# Reading a nanobody interface with the Hook CH domain

The target is the calponin-homology (CH) domain of Protein hook from Drosophila grimshawi: NGMYYSLLEWFKTLNLNAPHANAEELADGVALAQALNQFAPESFSDSWLSKIKSSAAGSNWRLRMSNLKKVVEGVYEYYSDVLNYTLQHDFVKPDVQAIAEKCDLTELERLLQLVLGCA

The starting binder is a nanobody (VHH): EVQLVESGGGVVQPGGSLRLSCAASGFTFGLYIMSWVRQAPGKGPEWVSYIVPIAGFTRYADSVKGRFTISRDNSKNTLYLQMNSLRPEDTALYYCAKPKRPGHRGDIDLSSQGTLVTVSS

Here is the predicted structure of the unmutated complex.
Amino acid sequence: NGMYYSLLEWFKTLNLNAPHANAEELADGVALAQALNQFAPESFSDSWLSKIKSSAAGSNWRLRMSNLKKVVEGVYEYYSDVLNYTLQHDFVKPDVQAIAEKCDLTELERLLQLVLGCA
Amino acid sequence: EVQLVESGGGVVQPGGSLRLSCAASGFTFGLYIMSWVRQAPGKGPEWVSYIVPIAGFTRYADSVKGRFTISRDNSKNTLYLQMNSLRPEDTALYYCAKPKRPGHRGDIDLSSQGTLVTVSS
Repeated sequence: NGMYYSLLEWFKTLNLNAPHANAEELADGVALAQALNQFAPESFSDSWLSKIKSSAAGSNWRLRMSNLKKVVEGVYEYYSDVLNYTLQHDFVKPDVQAIAEKCDLTELERLLQLVLGCA
Repeated sequence: EVQLVESGGGVVQPGGSLRLSCAASGFTFGLYIMSWVRQAPGKGPEWVSYIVPIAGFTRYADSVKGRFTISRDNSKNTLYLQMNSLRPEDTALYYCAKPKRPGHRGDIDLSSQGTLVTVSS
């Protein structure tokens, strides 16, 4: 998980309003959504951001998973529609349930790499 | 210190294939969008392809689409370019390139030696 900690250190440089110092704080998707809003506000608008449930932290993992799904779906749309990336057929999406339920660092690393690609 | 070392170039006939490798060190490879750039004799640098940190998302110059495949192995700090159906106009010095900042695509640094690909009969 050495790359995860490098990604986290990069993520901390963004100075986001939501807590973002560790995996538990990232697992609800709120800071990730704020980063996307900061990177590309035309695509990740305040309206889009308002659909992320800021009250998901520390309670129902299904609410955290719902936030993470919106983050992943948003990044996929941005990659496809704005950045015109080609997706390889065998790509496997980050497992957002593992992040939401267990703060899985391997899957969180992959999600951070996905979000980094929007910077 | 940042080092990028290209290899795999050579002389090949039209229609042939080559696989280029780029060994990276001195930085956290998985944070950077990496690219291949080529420079043909007497011409300026031409962007070929780039790949985002999470492997699986790529973009190509129109001149190489369908023939070249960029890939990366973050566990080995290595970037690859599979070049198929090579044409004489693909003859160039090929560089792998790293941008200055994580997540950025621009401000690439072309300080490496590159690897020469010559396509001729």

The site combines helical and loop surfaces of the target. Helices supply Met3, Ser6, Leu7 and Trp10 near the N terminus, then Tyr76, Tyr79 and Leu83, and finally Arg110, Gln113, Leu114, Leu116 and Gly117. Loops supply Asn84 through Gln88, Phe91 and Ala119. Numbering runs sequentially along each chain and follows no antibody scheme.

All the complexes here are computer models, and the outcomes drawn from them are predictions rather than measurements. Each design is compared with its parent, the best design up to that point.

## CDR2 and the surface around Tyr85

What does Pro53Val do in the binder's CDR2 loop? Pro53 rests against target Gln113 and Leu116, and its backbone hydrogen-bonds to Gln113. The calculation strongly disfavors the replacement. No reliable pose emerges, so there are no new contacts to read. Valine is similar in size but lacks proline's ring, which suggests that the ring helps hold the loop in shape.

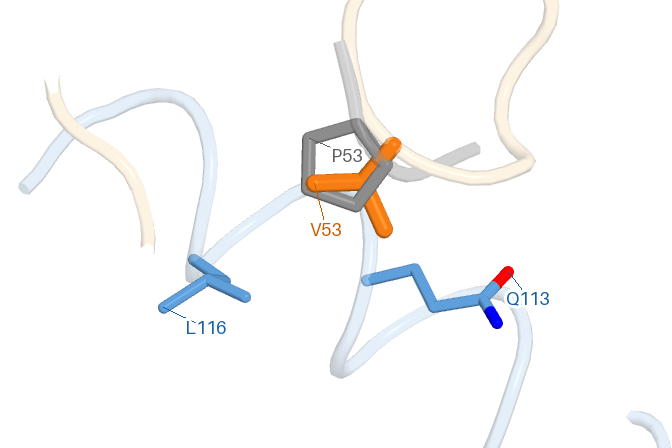
Pro53Val is shown beside target Gln113 and Leu116, with the old side chain gray, the new one orange and the target residues blue. Throughout, dashed lines are the polar contacts of just the one model drawn; the text goes by what most predictions agree on, which may be fewer bonds.

How does Phe57Ile compare with the parent? The binder's Phe57 lies among target Tyr76, Tyr79, Tyr85, Leu87, Phe91 and Leu114. This design is disfavored. Isoleucine still meets Tyr79, Tyr85 and Leu87 but misses the rest, and among other shifts, binder Gly30 loses its hydrogen bond to target Gln113. A short, branched side chain probably cannot span this largely aromatic pocket as a flat ring does.

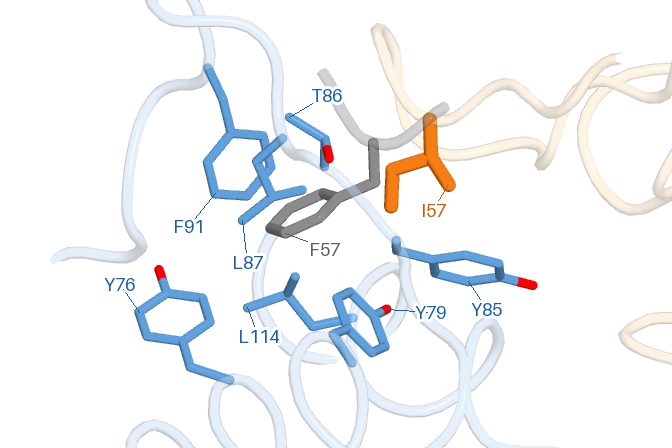
Phe57Ile is shown among target Tyr76, Tyr79, Tyr85, Leu87, Phe91 and Leu114.

What happens with Ile54Glu? In the parent, Ile54 nestles against target Phe91, Arg110, Gln113 and Leu114. The replacement is heavily disfavored, and the binder can no longer be placed with confidence. Although Arg110 could in principle pair with glutamate, the cost of burying a charge beside Phe91 and Leu114 likely outweighs that attraction.

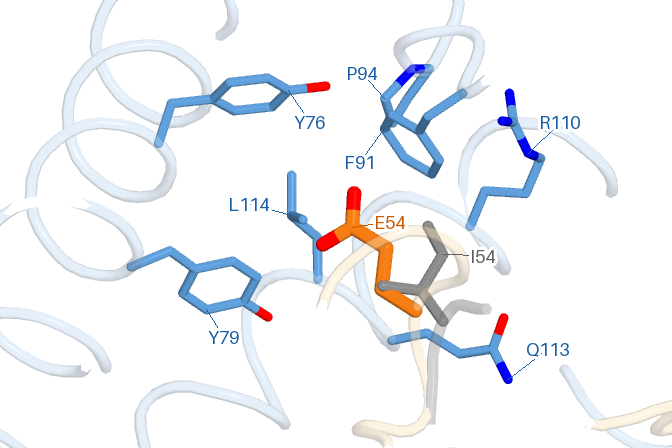
Ile54Glu is laid onto the parent's pose near target Phe91, Arg110, Gln113 and Leu114.

And Arg105His, over in CDR3? The binder's Arg105 only grazes target Leu83, Tyr85 and Gly117. The calculation disfavors this design, so the starting sequence remains the parent. Histidine makes a hydrogen bond to Tyr85, and binder Val52 gains contact with target Tyr79. These gains do not explain the result, and they show that an added hydrogen bond need not mean a better design.

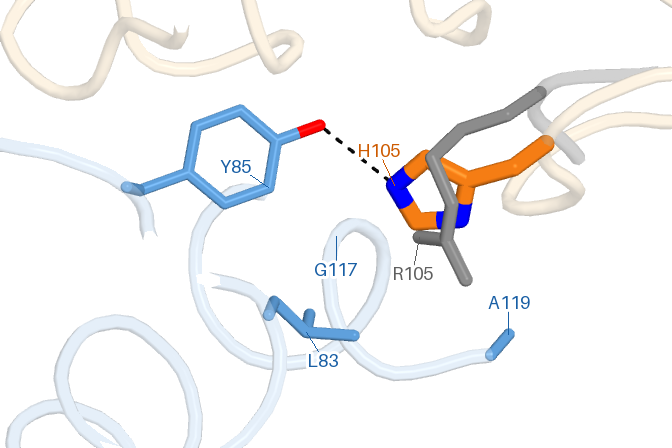
Arg105His is shown with target Leu83, Tyr85, Gly117 and Ala119.

## CDR1 and CDR2 around Gln113

What follows from Leu31Met in CDR1? Leu31 sits against target Ser6, Leu7 and Leu116. The design is favored by the calculation and becomes the parent. Methionine keeps those partners and also reaches Trp10. Elsewhere, binder Pro102 leaves Trp10, and the backbone of binder Ile70 gains a hydrogen bond to target Gln88. The longer, unbranched side chain plausibly extends farther along the N-terminal helix while staying hydrophobic.

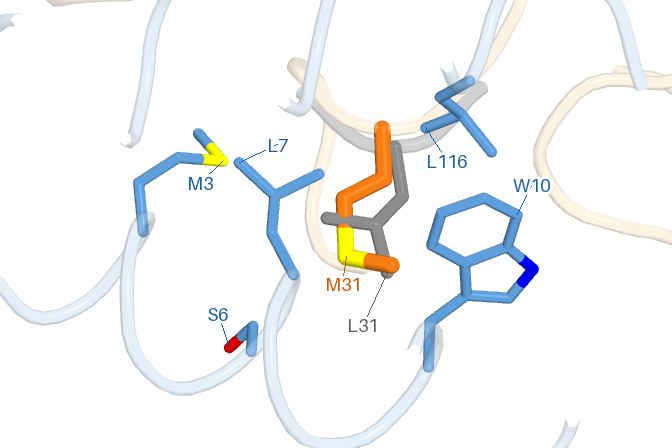
Leu31Met is shown with target Met3, Ser6, Leu7, Trp10 and Leu116.

How does Ile54His fare on this parent? The binder's isoleucine occupies the space bounded by target Phe91, Arg110, Gln113 and Leu114. Histidine is strongly disfavored and yields no dependable pose. Its polar, planar ring probably matches neither the chemistry nor the shape of that space.

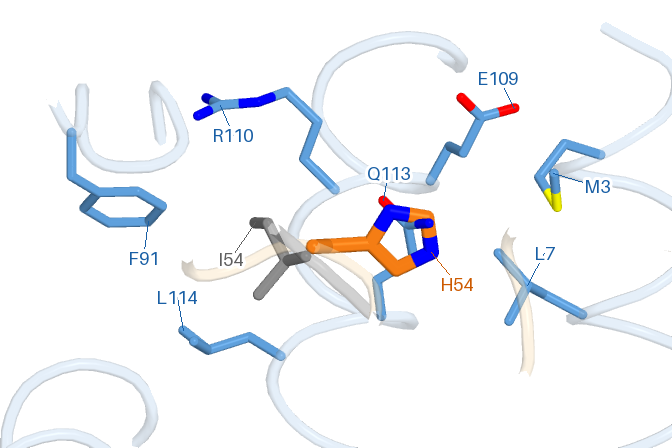
Ile54His is overlaid on the parent's pose near target Phe91, Arg110, Gln113 and Leu114.

What if two binder side chains trade places, in Ile54Phe/Phe57Ile? Ile54 contacts target Arg110 and Gln113, Phe57 contacts Tyr76, Tyr79, Tyr85 and Leu87, and both meet Phe91 and Leu114. The calculation disfavors the swap by a wide margin. The model settles on no trustworthy arrangement even though the composition is unchanged, so shape at each position seems to matter. Phe57Ile was disfavored alone on the earlier parent, but the share due to Ile54Phe cannot be separated.

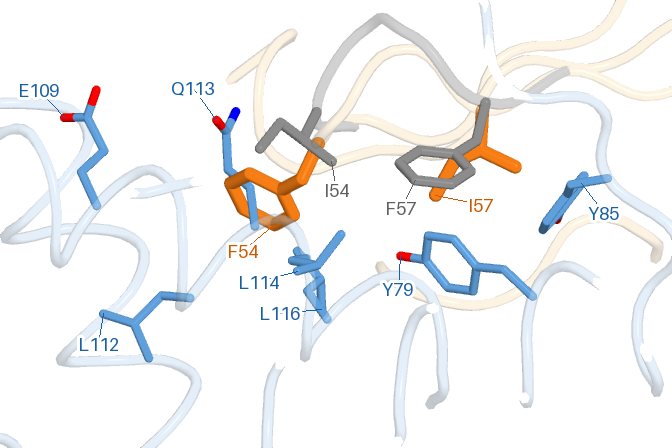
Ile54Phe/Phe57Ile is laid onto the parent's pose near target Tyr79, Tyr85, Gln113 and Leu114.

Where does Phe57Ser lead? The parent's ring is surrounded by target Tyr76, Tyr79, Tyr85, Leu87, Phe91 and Leu114. This design is sharply disfavored, and its placement on the target is uncertain. Small, polar serine would presumably leave most of the hydrophobic pocket unfilled.

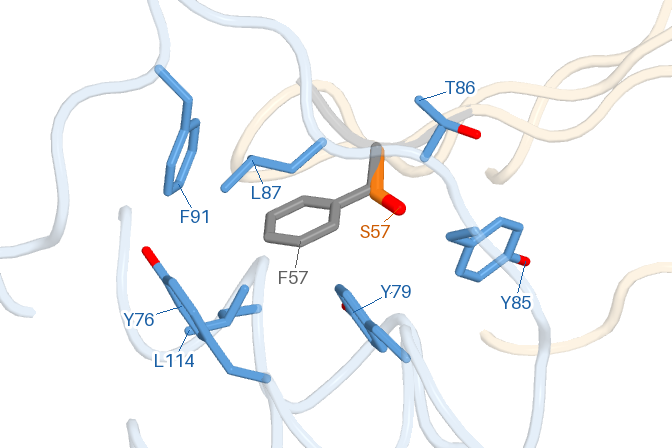
Phe57Ser is overlaid on the parent's pose among target Tyr76, Tyr79, Tyr85, Leu87, Phe91 and Leu114.

What is the effect of Ile54Pro? Here again the binder's isoleucine starts against target Phe91, Arg110, Gln113 and Leu114. Proline is strongly disfavored by the calculation, with no convincing complex to inspect. It may distort the backbone next to binder Pro53. Like glutamate and histidine, it also removes the branched hydrocarbon that appears to fit this spot.

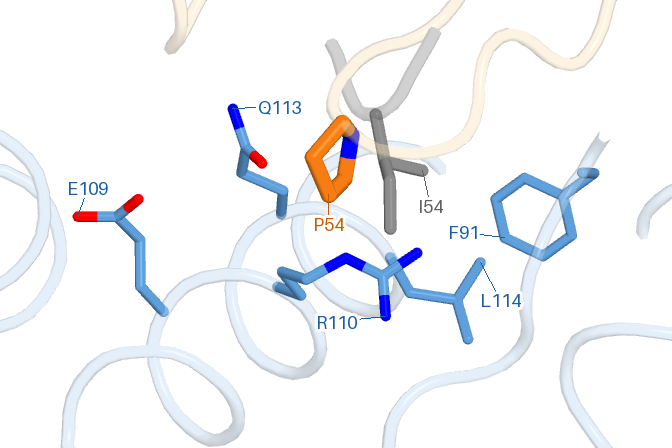
Ile54Pro is laid onto the parent's pose beside target Phe91, Glu109, Arg110, Gln113 and Leu114.

How does CDR1 respond to Gly30Val? Gly30 hydrogen-bonds through its backbone to target Gln113. The calculation heavily disfavors the replacement. Valine touches target Met3, but the bond to Gln113 disappears, as does that between binder Ile70 and target Gln88. Glycine likely permits a close approach or a backbone conformation that valine cannot reproduce.

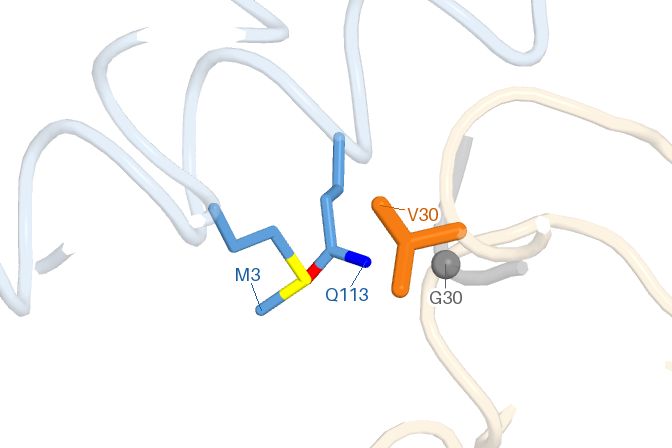
Gly30Val is shown with target Met3 and Gln113.

What about Phe57Leu? The binder's phenylalanine spans target Tyr76, Tyr79, Tyr85, Leu87, Phe91 and Leu114. Leucine is strongly disfavored, leaving the Leu31Met design as the parent. It no longer reaches Tyr76 or Leu114, and among other rearrangements, binder Met31 and Pro53 both lose target Leu116. Together with isoleucine and serine, this suggests that the pocket needs the breadth of a ring as well as hydrophobicity.

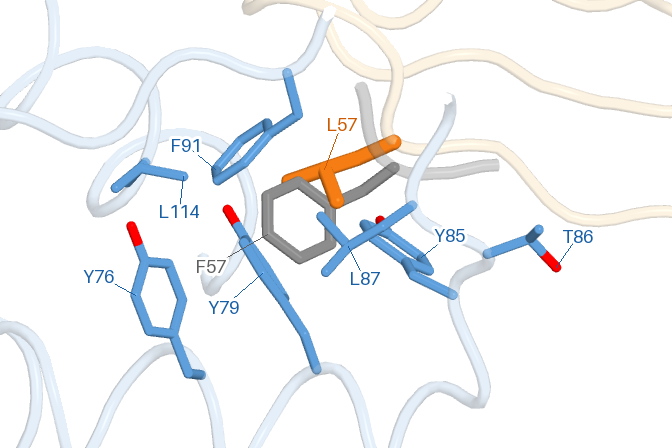
Phe57Leu is shown among target Tyr76, Tyr79, Tyr85, Leu87, Phe91 and Leu114.

## The Asn84 to Phe91 stretch and the CDR3 edge

What comes of the pair Tyr50Arg/Gly106Asp? In the parent, Tyr50 just brushes target Tyr85, and Gly106 has no lasting contact with the target. The calculation favors this design, and both replacements are carried forward. Arg50 lies against Tyr85, while Asp106 finds no steady target partner. Binder Arg105 settles onto target Leu83, although Pro53 loses target Leu116 and Ile70 loses its bond to target Gln88. Arginine's flat, charged end can interact well with an aromatic ring, which may contribute, but neither replacement can be credited alone.

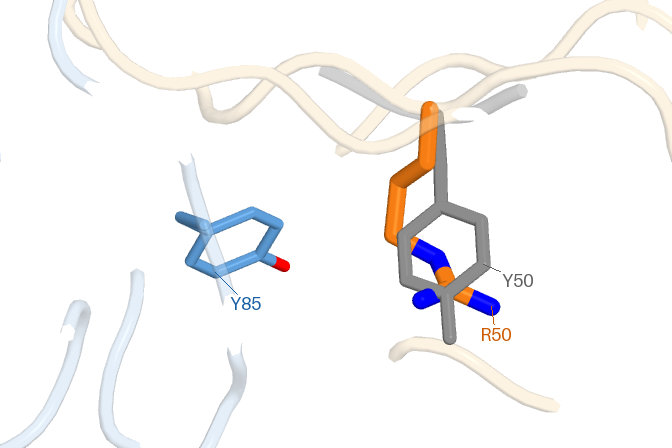
Tyr50Arg is shown beside target Tyr85.

How much does Ala55Gly matter? The binder's Ala55 makes only glancing contact with target Gln88. Glycine is favored, and this design takes over as parent. Gly55 itself merely skims target Phe91, but its neighbors shift. Pro53 now rests on target Leu116 and Gly117 while giving up its hydrogen bond to Gln113, and Ile54 loses target Leu114. With contacts both gained and lost, the cause is unclear, though glycine may let the CDR2 turn adopt a less strained shape.

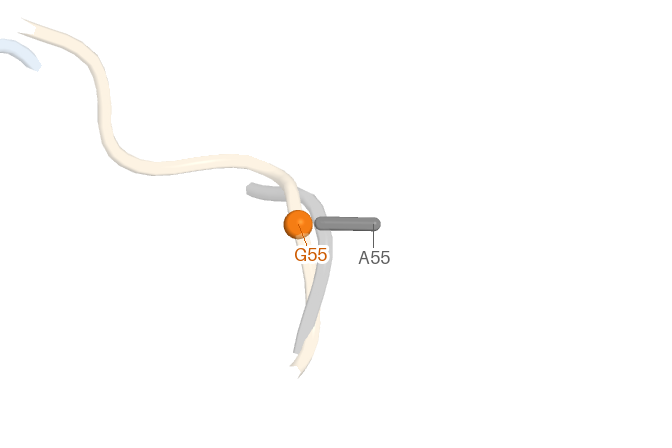
Ala55Gly is shown with no target residue close enough to be drawn.

What does Gly103Leu do in CDR3? Gly103 lies at the fringe of target Leu116 and Ala119. The design is strongly disfavored by the calculation. Leucine contacts target Trp10 and Leu116, but binder Met31 loses both and picks up Met3, while Pro53 also loses Leu116. The new side chain seems to compete for a surface that the binder already covers, and renewed contact of Ile54 and Phe57 with target Leu114 does not compensate.

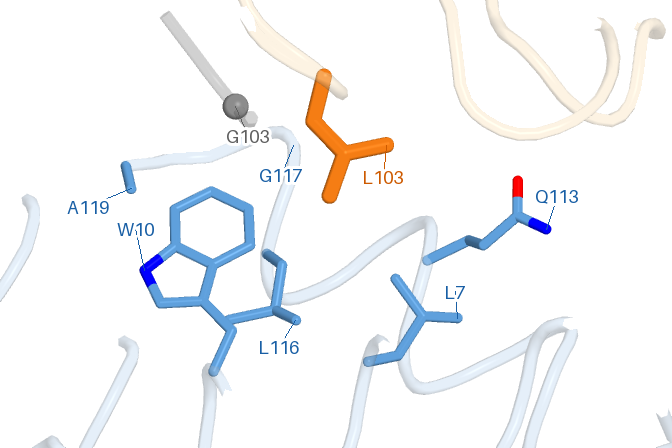
Gly103Leu is shown with target Leu7, Trp10, Gln113, Leu116, Gly117 and Ala119.

How does Gly56Ser compare? The binder's Gly56 forms a backbone-to-backbone hydrogen bond with target Gln88. The calculation disfavors serine here. The bond survives and Ser56 touches target Phe91, but binder Phe57 loses Phe91 and gains Thr86, and Pro53 parts from target Leu116. Even a small side chain may nudge the neighboring ring out of its preferred seat.

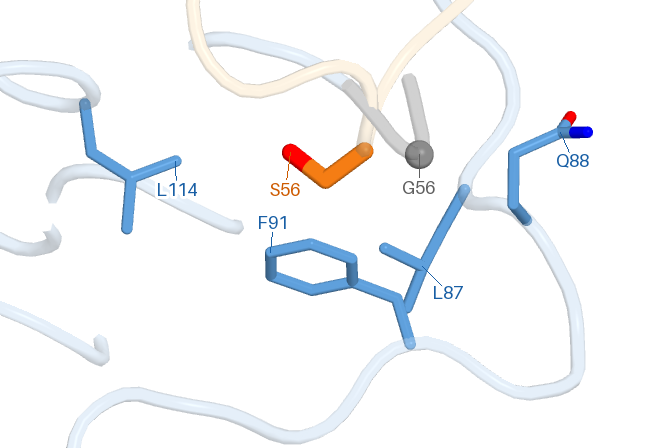
Gly56Ser is shown beside target Leu87, Gln88, Phe91 and Leu114.

What changes with Arg59Thr? The binder's Arg59 hydrogen-bonds to the backbone of target Leu83 and lies along Asn84 and Tyr85. This design is neither favored nor disfavored to any clear degree, so the parent is kept. Threonine bonds to the backbone of Asn84 instead and still touches Tyr85, while binder Arg50 trades its packing against Tyr85 for a hydrogen bond. This stretch of the target apparently accepts different polar partners.

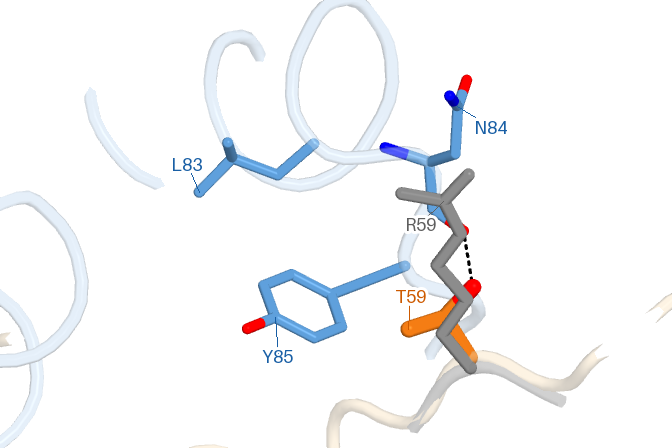
Arg59Thr is shown with target Leu83, Asn84 and Tyr85.

## The whole interface

The best design overall carries Leu31Met/Tyr50Arg/Ala55Gly/Gly106Asp. The calculation strongly favors it over the start and models its interface with confidence.

Its sequence is: EVQLVESGGGVVQPGGSLRLSCAASGFTFGMYIMSWVRQAPGKGPEWVSRIVPIGGFTRYADSVKGRFTISRDNSKNTLYLQMNSLRPEDTALYYCAKPKRPGHRDDIDLSSQGTLVTVSS

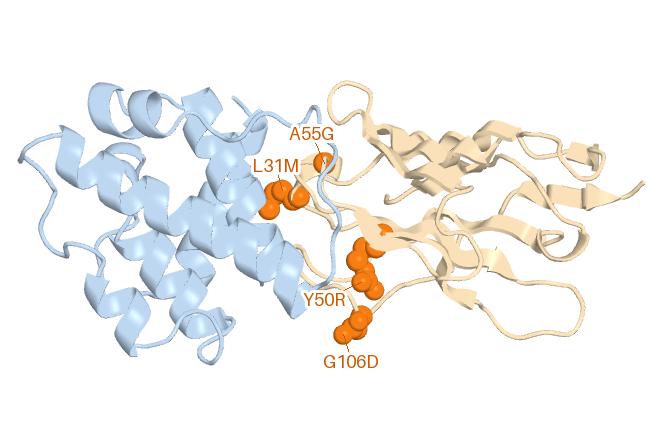
The whole final complex is shown with the target pale blue, the binder pale orange and the side chains that differ from the start as orange spheres.

Against this target, the predictions favor a binder anchored by CDR2. They prefer phenylalanine at 57 for the target pocket formed by Tyr76, Tyr79, Tyr85, Leu87 and Phe91, branched hydrophobic isoleucine at 54, and proline at 53. Glycines at 55 and 56 complete the turn, and the backbones of binder Gly56 and Thr58 pair with those of target Gln88 and Thr86.

In CDR1, the predictions favor glycine at 30, bonded to target Gln113, and flexible, hydrophobic methionine at 31, reaching target Trp10. Near target Tyr85, binder Arg50 is favored together with Asp106, arginine is preferred to histidine at 105, and position 59 takes arginine or threonine about equally well.

The changes to avoid, by these predictions, are smaller nonaromatic residues at 57, charged, polar or proline residues at 54, valine at 53, and added side chains at 30, 56 or 103. A new contact is best judged alongside the existing ones it displaces.